Researcher: The target is a HEPN domain-containing protein from a Chloroflexota bacterium, and the site is a helical stretch of its surface. The binder is a 68-residue minibinder.

Target sequence: MSVEPSAIEIRRLTGVARRELADAAIPGLSPDGSFEHAYVAALTAATILIRAHGERIHGPEHHRLTFVRLGELANGRWAGSANYFQHCRVRRNRSMYDQAGGVSAAEAGELRVQAEQLLAEVRAWLRAERPGLSS

Starting binder: MKEWFERLEKSDFNSSDKEILRKILKDLEKAKTKEALKKIFEEKGFGLTKEAYLFFNKAFQSVLKELE

How do they meet?

Modeller: All structures and binding changes here are computer predictions, not measurements. The site spans Gly80 to Gln114, so residues numbered 80 or above are always the target's.

In a binder loop, the Gly45 backbone hydrogen-bonds to His87, Phe46 rests against His87, Arg91 and Arg94, and Thr49 meets Glu110. On the binder's fourth helix, Lys50 hydrogen-bonds to Ser81, makes a backbone hydrogen bond with Glu110 and lies against Tyr84 and Gln114. Tyr53 contacts Tyr84 and His87, and Leu54 covers Gly80. This design is our initial baseline, the best so far.

Researcher: What does L48G/L54I do to binding?

Modeller: It greatly impairs predicted binding, leaving no reliable pose. Loop residue Leu48 only grazes Tyr84 and Glu110, but glycine may make the loop floppier, and branched isoleucine may fit Gly80 less well. Either could be responsible.

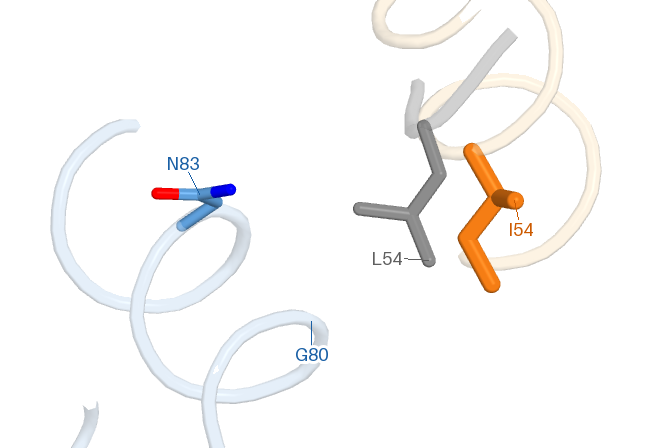
L54I near target Gly80 and Asn83, with the old side chain gray, the new one orange and target residues blue. Dashes in these pictures mark polar contacts in a single prediction; some don't hold up in repeat predictions, and the text doesn't count them.

Researcher: Would you expect E43Q/F46A to loosen the hold?

Modeller: Yes, sharply, and the placement becomes uncertain. Glu43, on the third helix, hardly reaches Arg94, whereas Phe46 lies against histidine and arginine, both good partners for an aromatic ring. Losing the ring is the likelier cause, though it isn't isolated.

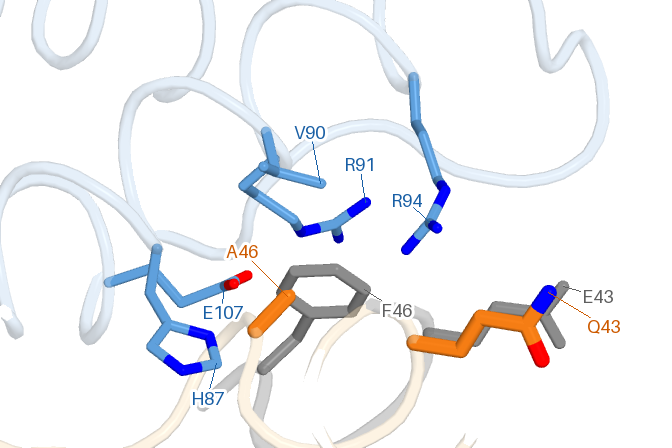
E43Q/F46A beside target His87, Arg91 and Arg94.

Researcher: Is G47I worse than the baseline?

Modeller: Yes, it is predicted to be far worse, with no settled pose. Gly47 just brushes Glu107, so the loop may need glycine's small size or backbone freedom.

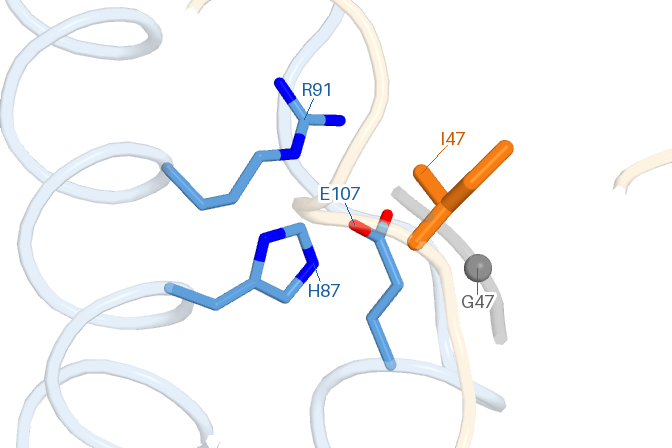
G47I laid onto the baseline pose, near target His87, Arg91 and Glu107.

Researcher: How does K44D/N57E affect binding?

Modeller: It impairs modelled binding, and the pose is doubtful. Lys44 in the loop and Asn57 on the fourth helix only skim His87 and Asn83, respectively. Those faint contacts don't explain the loss.

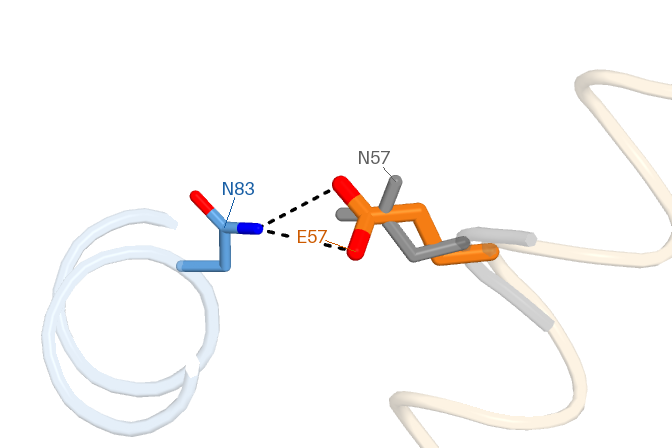
N57E beside target Asn83.

Researcher: Should E42N/Q61E weaken the grip?

Modeller: No, the predicted grip tightens. On the third helix, Glu42 grazes Val90 and Arg94, while Asn42 makes a backbone hydrogen bond with Arg94, which Phe46 stops contacting. Position 61, on the fourth helix, has no lasting contact either way. The new bond may help, and both substitutions enter the baseline.

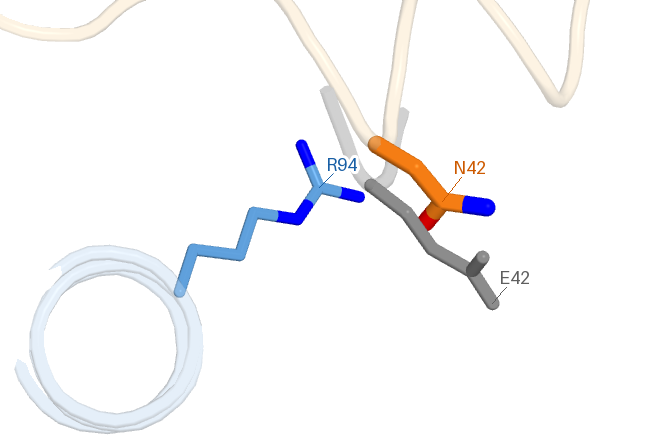
E42N beside target Arg94.

Researcher: Does F46Y/K50R bind less well than that baseline?

Modeller: Yes, far less well in the prediction, with no dependable pose. Tyrosine adds a hydroxyl to the ring against His87 and Arg91, and arginine brings a broader tip to the bond with Ser81. Either might disturb a close fit.

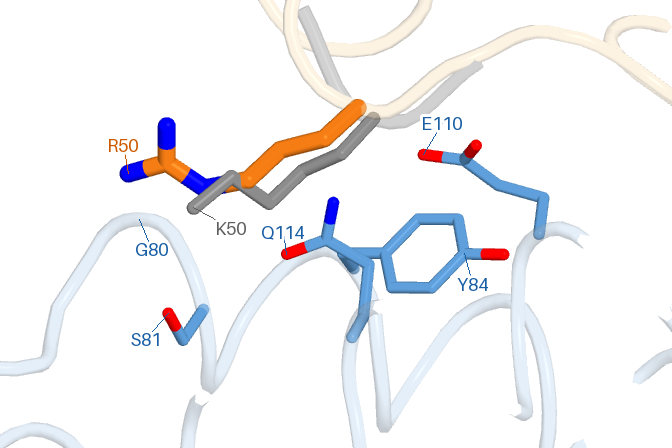
K50R laid onto the baseline pose, near target Ser81, Tyr84, Glu110 and Gln114.

Researcher: Explain what K50Y does.

Modeller: It severely impairs predicted binding, and no clear pose remains. This substitution stands alone, so position 50 itself matters. A rigid ring probably cannot copy lysine, whose slim chain lies along Tyr84 while it bonds to Ser81.

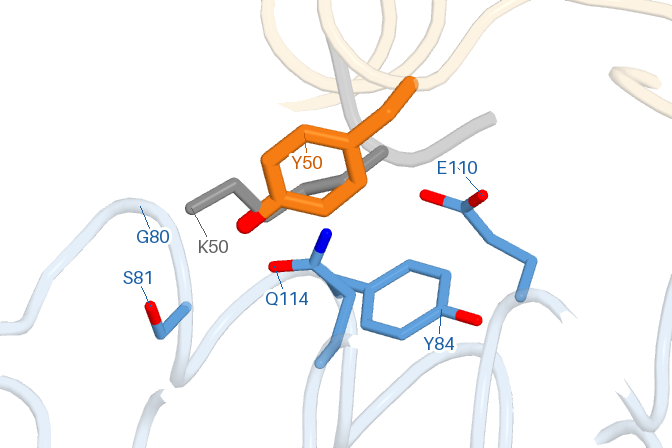
K50Y among target Ser81, Tyr84, Glu110 and Gln114.

Researcher: Would F55L loosen the hold?

Modeller: Yes, the computed hold loosens greatly and the pose turns unreliable. Phe55, on the fourth helix, makes no persistent target contact, so the contacts offer no explanation. Packing within this particular baseline may be involved.

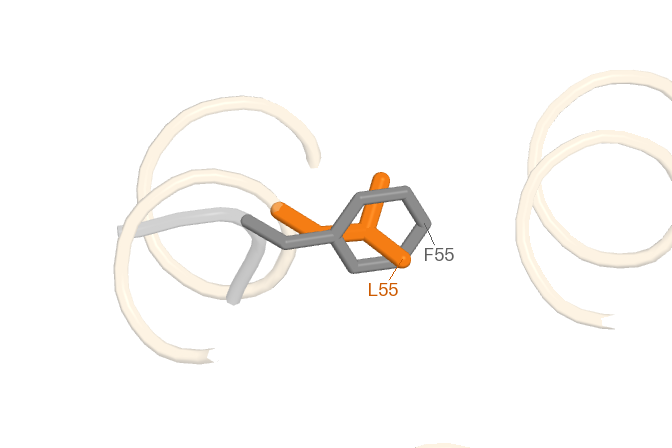
F55L laid onto the baseline pose, with no target residue close enough to draw.

Researcher: Is F46W/K50F a poorer binder?

Modeller: Yes, it is predicted to be much poorer, without a trustworthy pose. Phenylalanine cannot supply the Lys50 side-chain bond to Ser81, which echoes K50Y. That leaves the effect of the larger ring at 46 unknown.

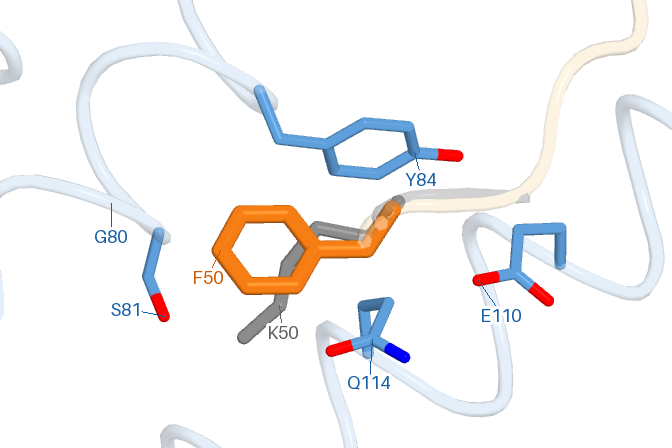
K50F laid onto the baseline pose, near target Ser81, Tyr84, Glu110 and Gln114.

Researcher: What happens with W4F/I24V/Y53F?

Modeller: Predicted binding is greatly enhanced, and all three join the baseline. Positions 4 and 24, on the first and second helices, stay off the target. Phe53 keeps the tyrosine's contacts with Tyr84 and His87 and adds Asn83. Binder Phe41 now rests on His87, and the backbones of Phe41 and Lys44 bond to it in place of Gly45. Dropping the hydroxyl may allow closer seating, but the distant substitutions could contribute too.

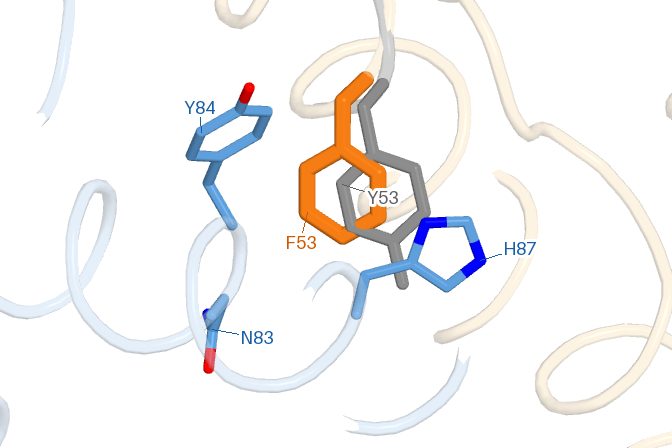
Y53F beside target Asn83, Tyr84 and His87.

Researcher: Do you expect E51R to slacken the grip?

Modeller: No, I expect it to tighten, so Arg51 is kept. Neither residue at this fourth-helix position steadily touches the target, although Phe41 gains contact with Gln86. The charge reversal may act indirectly or at a distance.

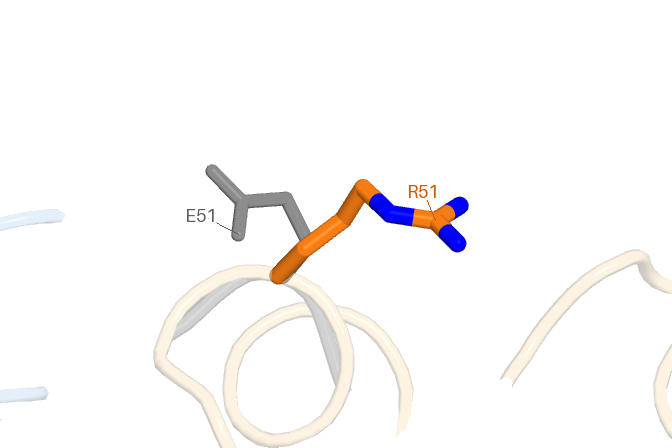
E51R, with no target residue close enough to draw.

Researcher: Is E43I/F46Y worse than the updated baseline?

Modeller: Yes, far worse as modelled, with an uncertain pose. Glu43 is still marginal to Arg94, while Phe46 now nestles among His87, Val90, Arg91 and Arg94. Tyr46 again accompanies a large loss, which casts suspicion on its hydroxyl without proving anything.

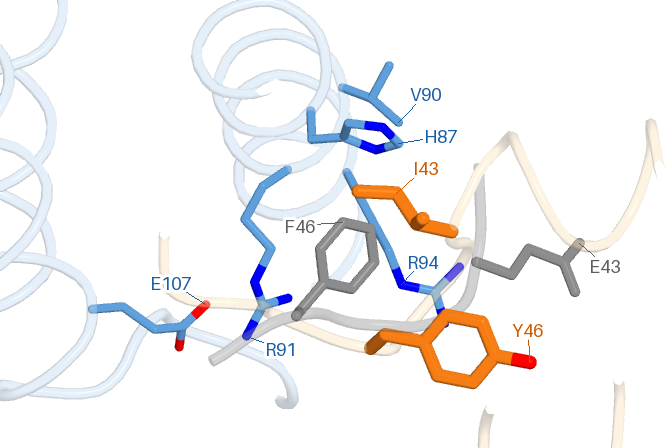
E43I/F46Y beside target His87, Val90, Arg91 and Arg94.

Researcher: What does L37A do?

Modeller: It impairs predicted binding. Position 37, on the third helix, stays clear of the target, yet Phe41 loses its packing against Gln86 and His87 and its backbone bond to His87. The leucine, one turn away, probably helps hold Phe41 in place.

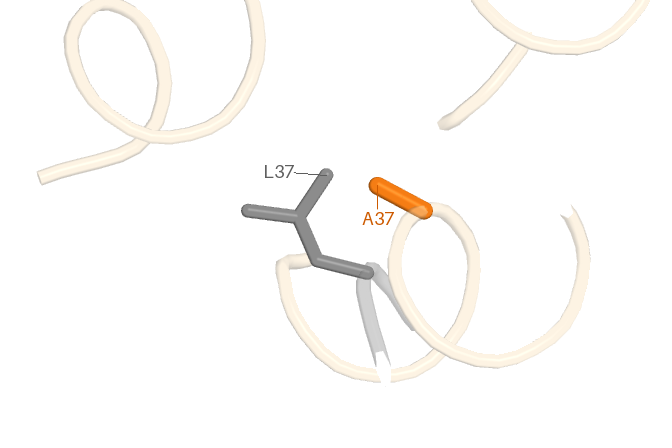
L37A, with no target residue close enough to draw.

Researcher: Would F46H/G47A loosen the hold?

Modeller: Yes, the modelled hold is much looser and the pose unresolved. Histidine is smaller and more polar than phenylalanine and may suit Val90 and the arginines poorly. Alanine also replaces the glycine that G47I suggests is important, so both are suspects.

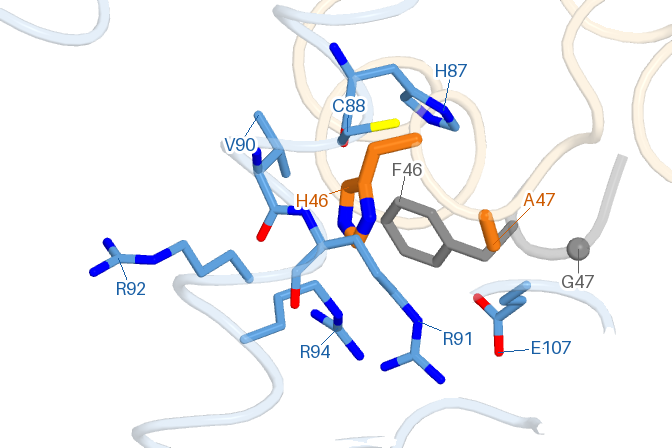
F46H/G47A laid onto the baseline pose, near target His87, Val90, Arg91, Arg94 and Glu107.

Researcher: Does F41E/N42W fall below the baseline?

Modeller: Yes, far below in predicted binding. Phe41 covers Gln86, His87 and Val90, whereas Glu41 holds no contact, and the Lys44 bond to His87 disappears too. Trp42 keeps the asparagine's contact with Val90 and makes a backbone bond with Arg94, so I suspect the missing ring at 41.

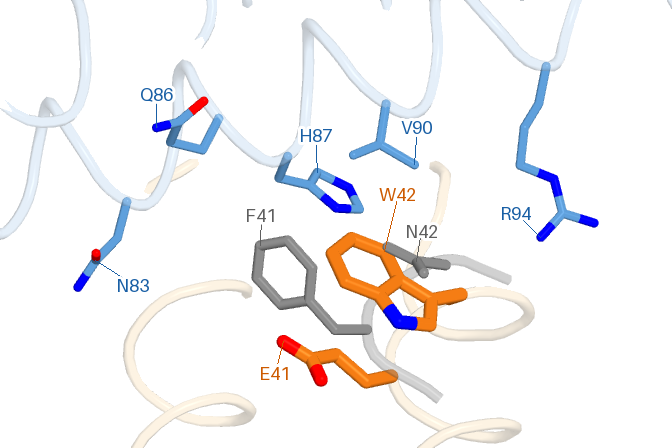
F41E/N42W beside target Gln86, His87, Val90 and Arg94.

Researcher: Explain the effect of F46W/N57D.

Modeller: It leaves predicted binding about unchanged, so the baseline stays. Trp46 retains His87, Val90 and Arg91 but gives up Arg94. Asp57 rests against Asn83, as Asn57 does, and adds a hydrogen bond to it. Both may be tolerated, or their effects may cancel.

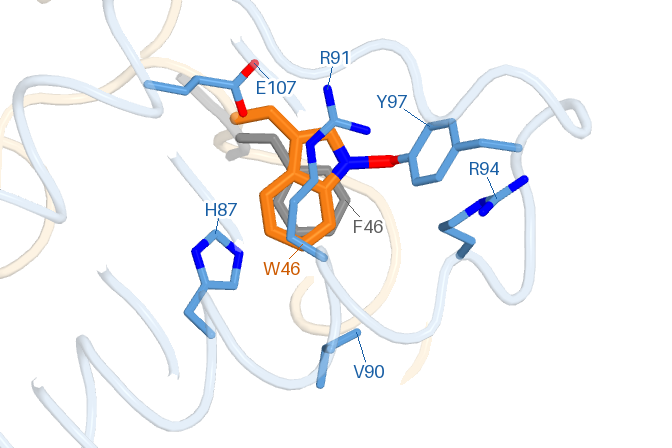
F46W beside target His87, Val90, Arg91 and Arg94.

Researcher: Would you expect F55L/E61D to weaken the hold?

Modeller: No, the predicted hold strengthens, and both are carried forward. Position 55 remains off the target, position 61 loses its faint touch on Asn83, and Asn42 eases away from Val90, none of which explains the gain. F55L alone is very damaging in the earlier baseline, so its effect apparently depends on the surrounding sequence.

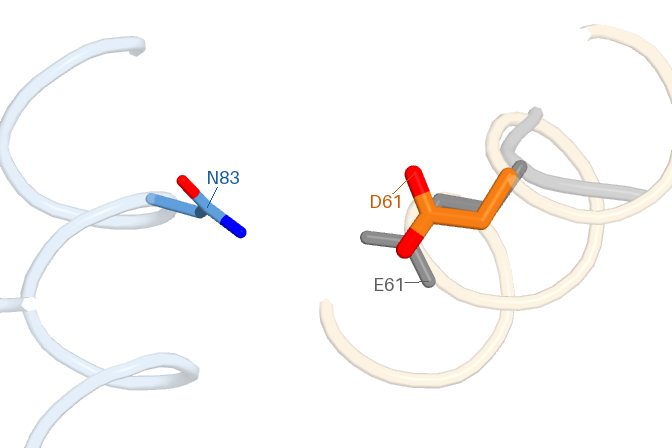
E61D near target Asn83.

Researcher: Is F41T/N42F/L48N worse than the baseline?

Modeller: Yes, it is computed to be far worse, with no convincing pose. Asn42 and Leu48 are peripheral to the interface, while threonine is probably too small to span Gln86, His87 and Val90 as Phe41 does. That fits the variant with Glu41, though neither isolates the position.

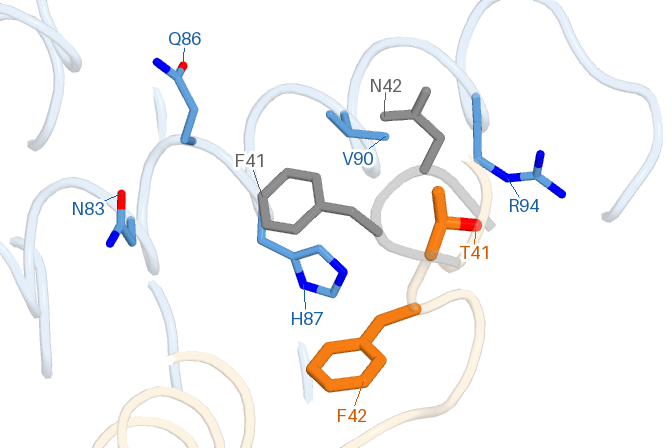
F41T/N42F laid onto the baseline pose, near target Gln86, His87, Val90 and Arg94.

Researcher: Which design comes out best?

Modeller: The one carrying W4F/I24V/E42N/E51R/Y53F/F55L/Q61D. It is predicted to bind far better than the start, with a confidently modelled interface.

Final binder: MKEFFERLEKSDFNSSDKEILRKVLKDLEKAKTKEALKKIFNEKGFGLTKRAFLLFNKAFDSVLKELE

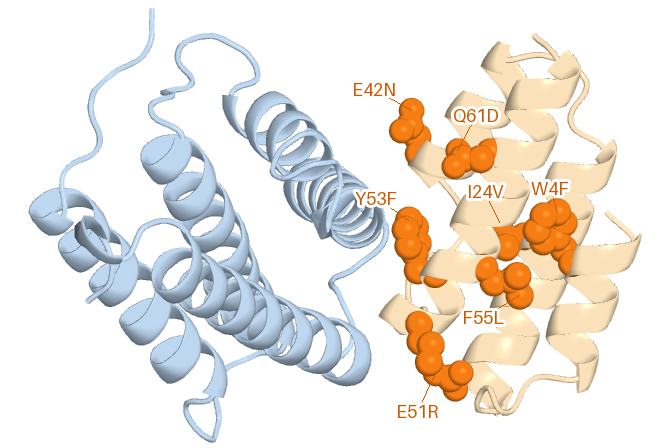
The final complex, with the target pale blue, the binder pale orange and side chains that differ from the start as orange spheres.

Researcher: So what does this target want from a binder?

Modeller: The predictions favor aromatic rings gathered around its His87. Binder Phe41 also reaches Gln86 and Val90, Phe46 reaches Val90, Arg91 and Arg94, and Phe53 reaches Asn83 and Tyr84. The backbones of 41 and 44 hydrogen-bond to His87. They also favor lysine at 50, bonding to Ser81 and Glu110 and lying along Tyr84 and Gln114. Thr49 on Glu110, Leu54 on Gly80 and Asn57 on Asn83 complete the interface, with Gly47 in the loop and Leu37 apparently supporting Phe41.

They disfavor tyrosine at 50, isoleucine at 47 and alanine at 37. Less certainly, because other substitutions accompany them, they argue against arginine or phenylalanine at 50, small or charged residues at 41, and alanine, histidine or tyrosine at 46, where tryptophan can be tolerated.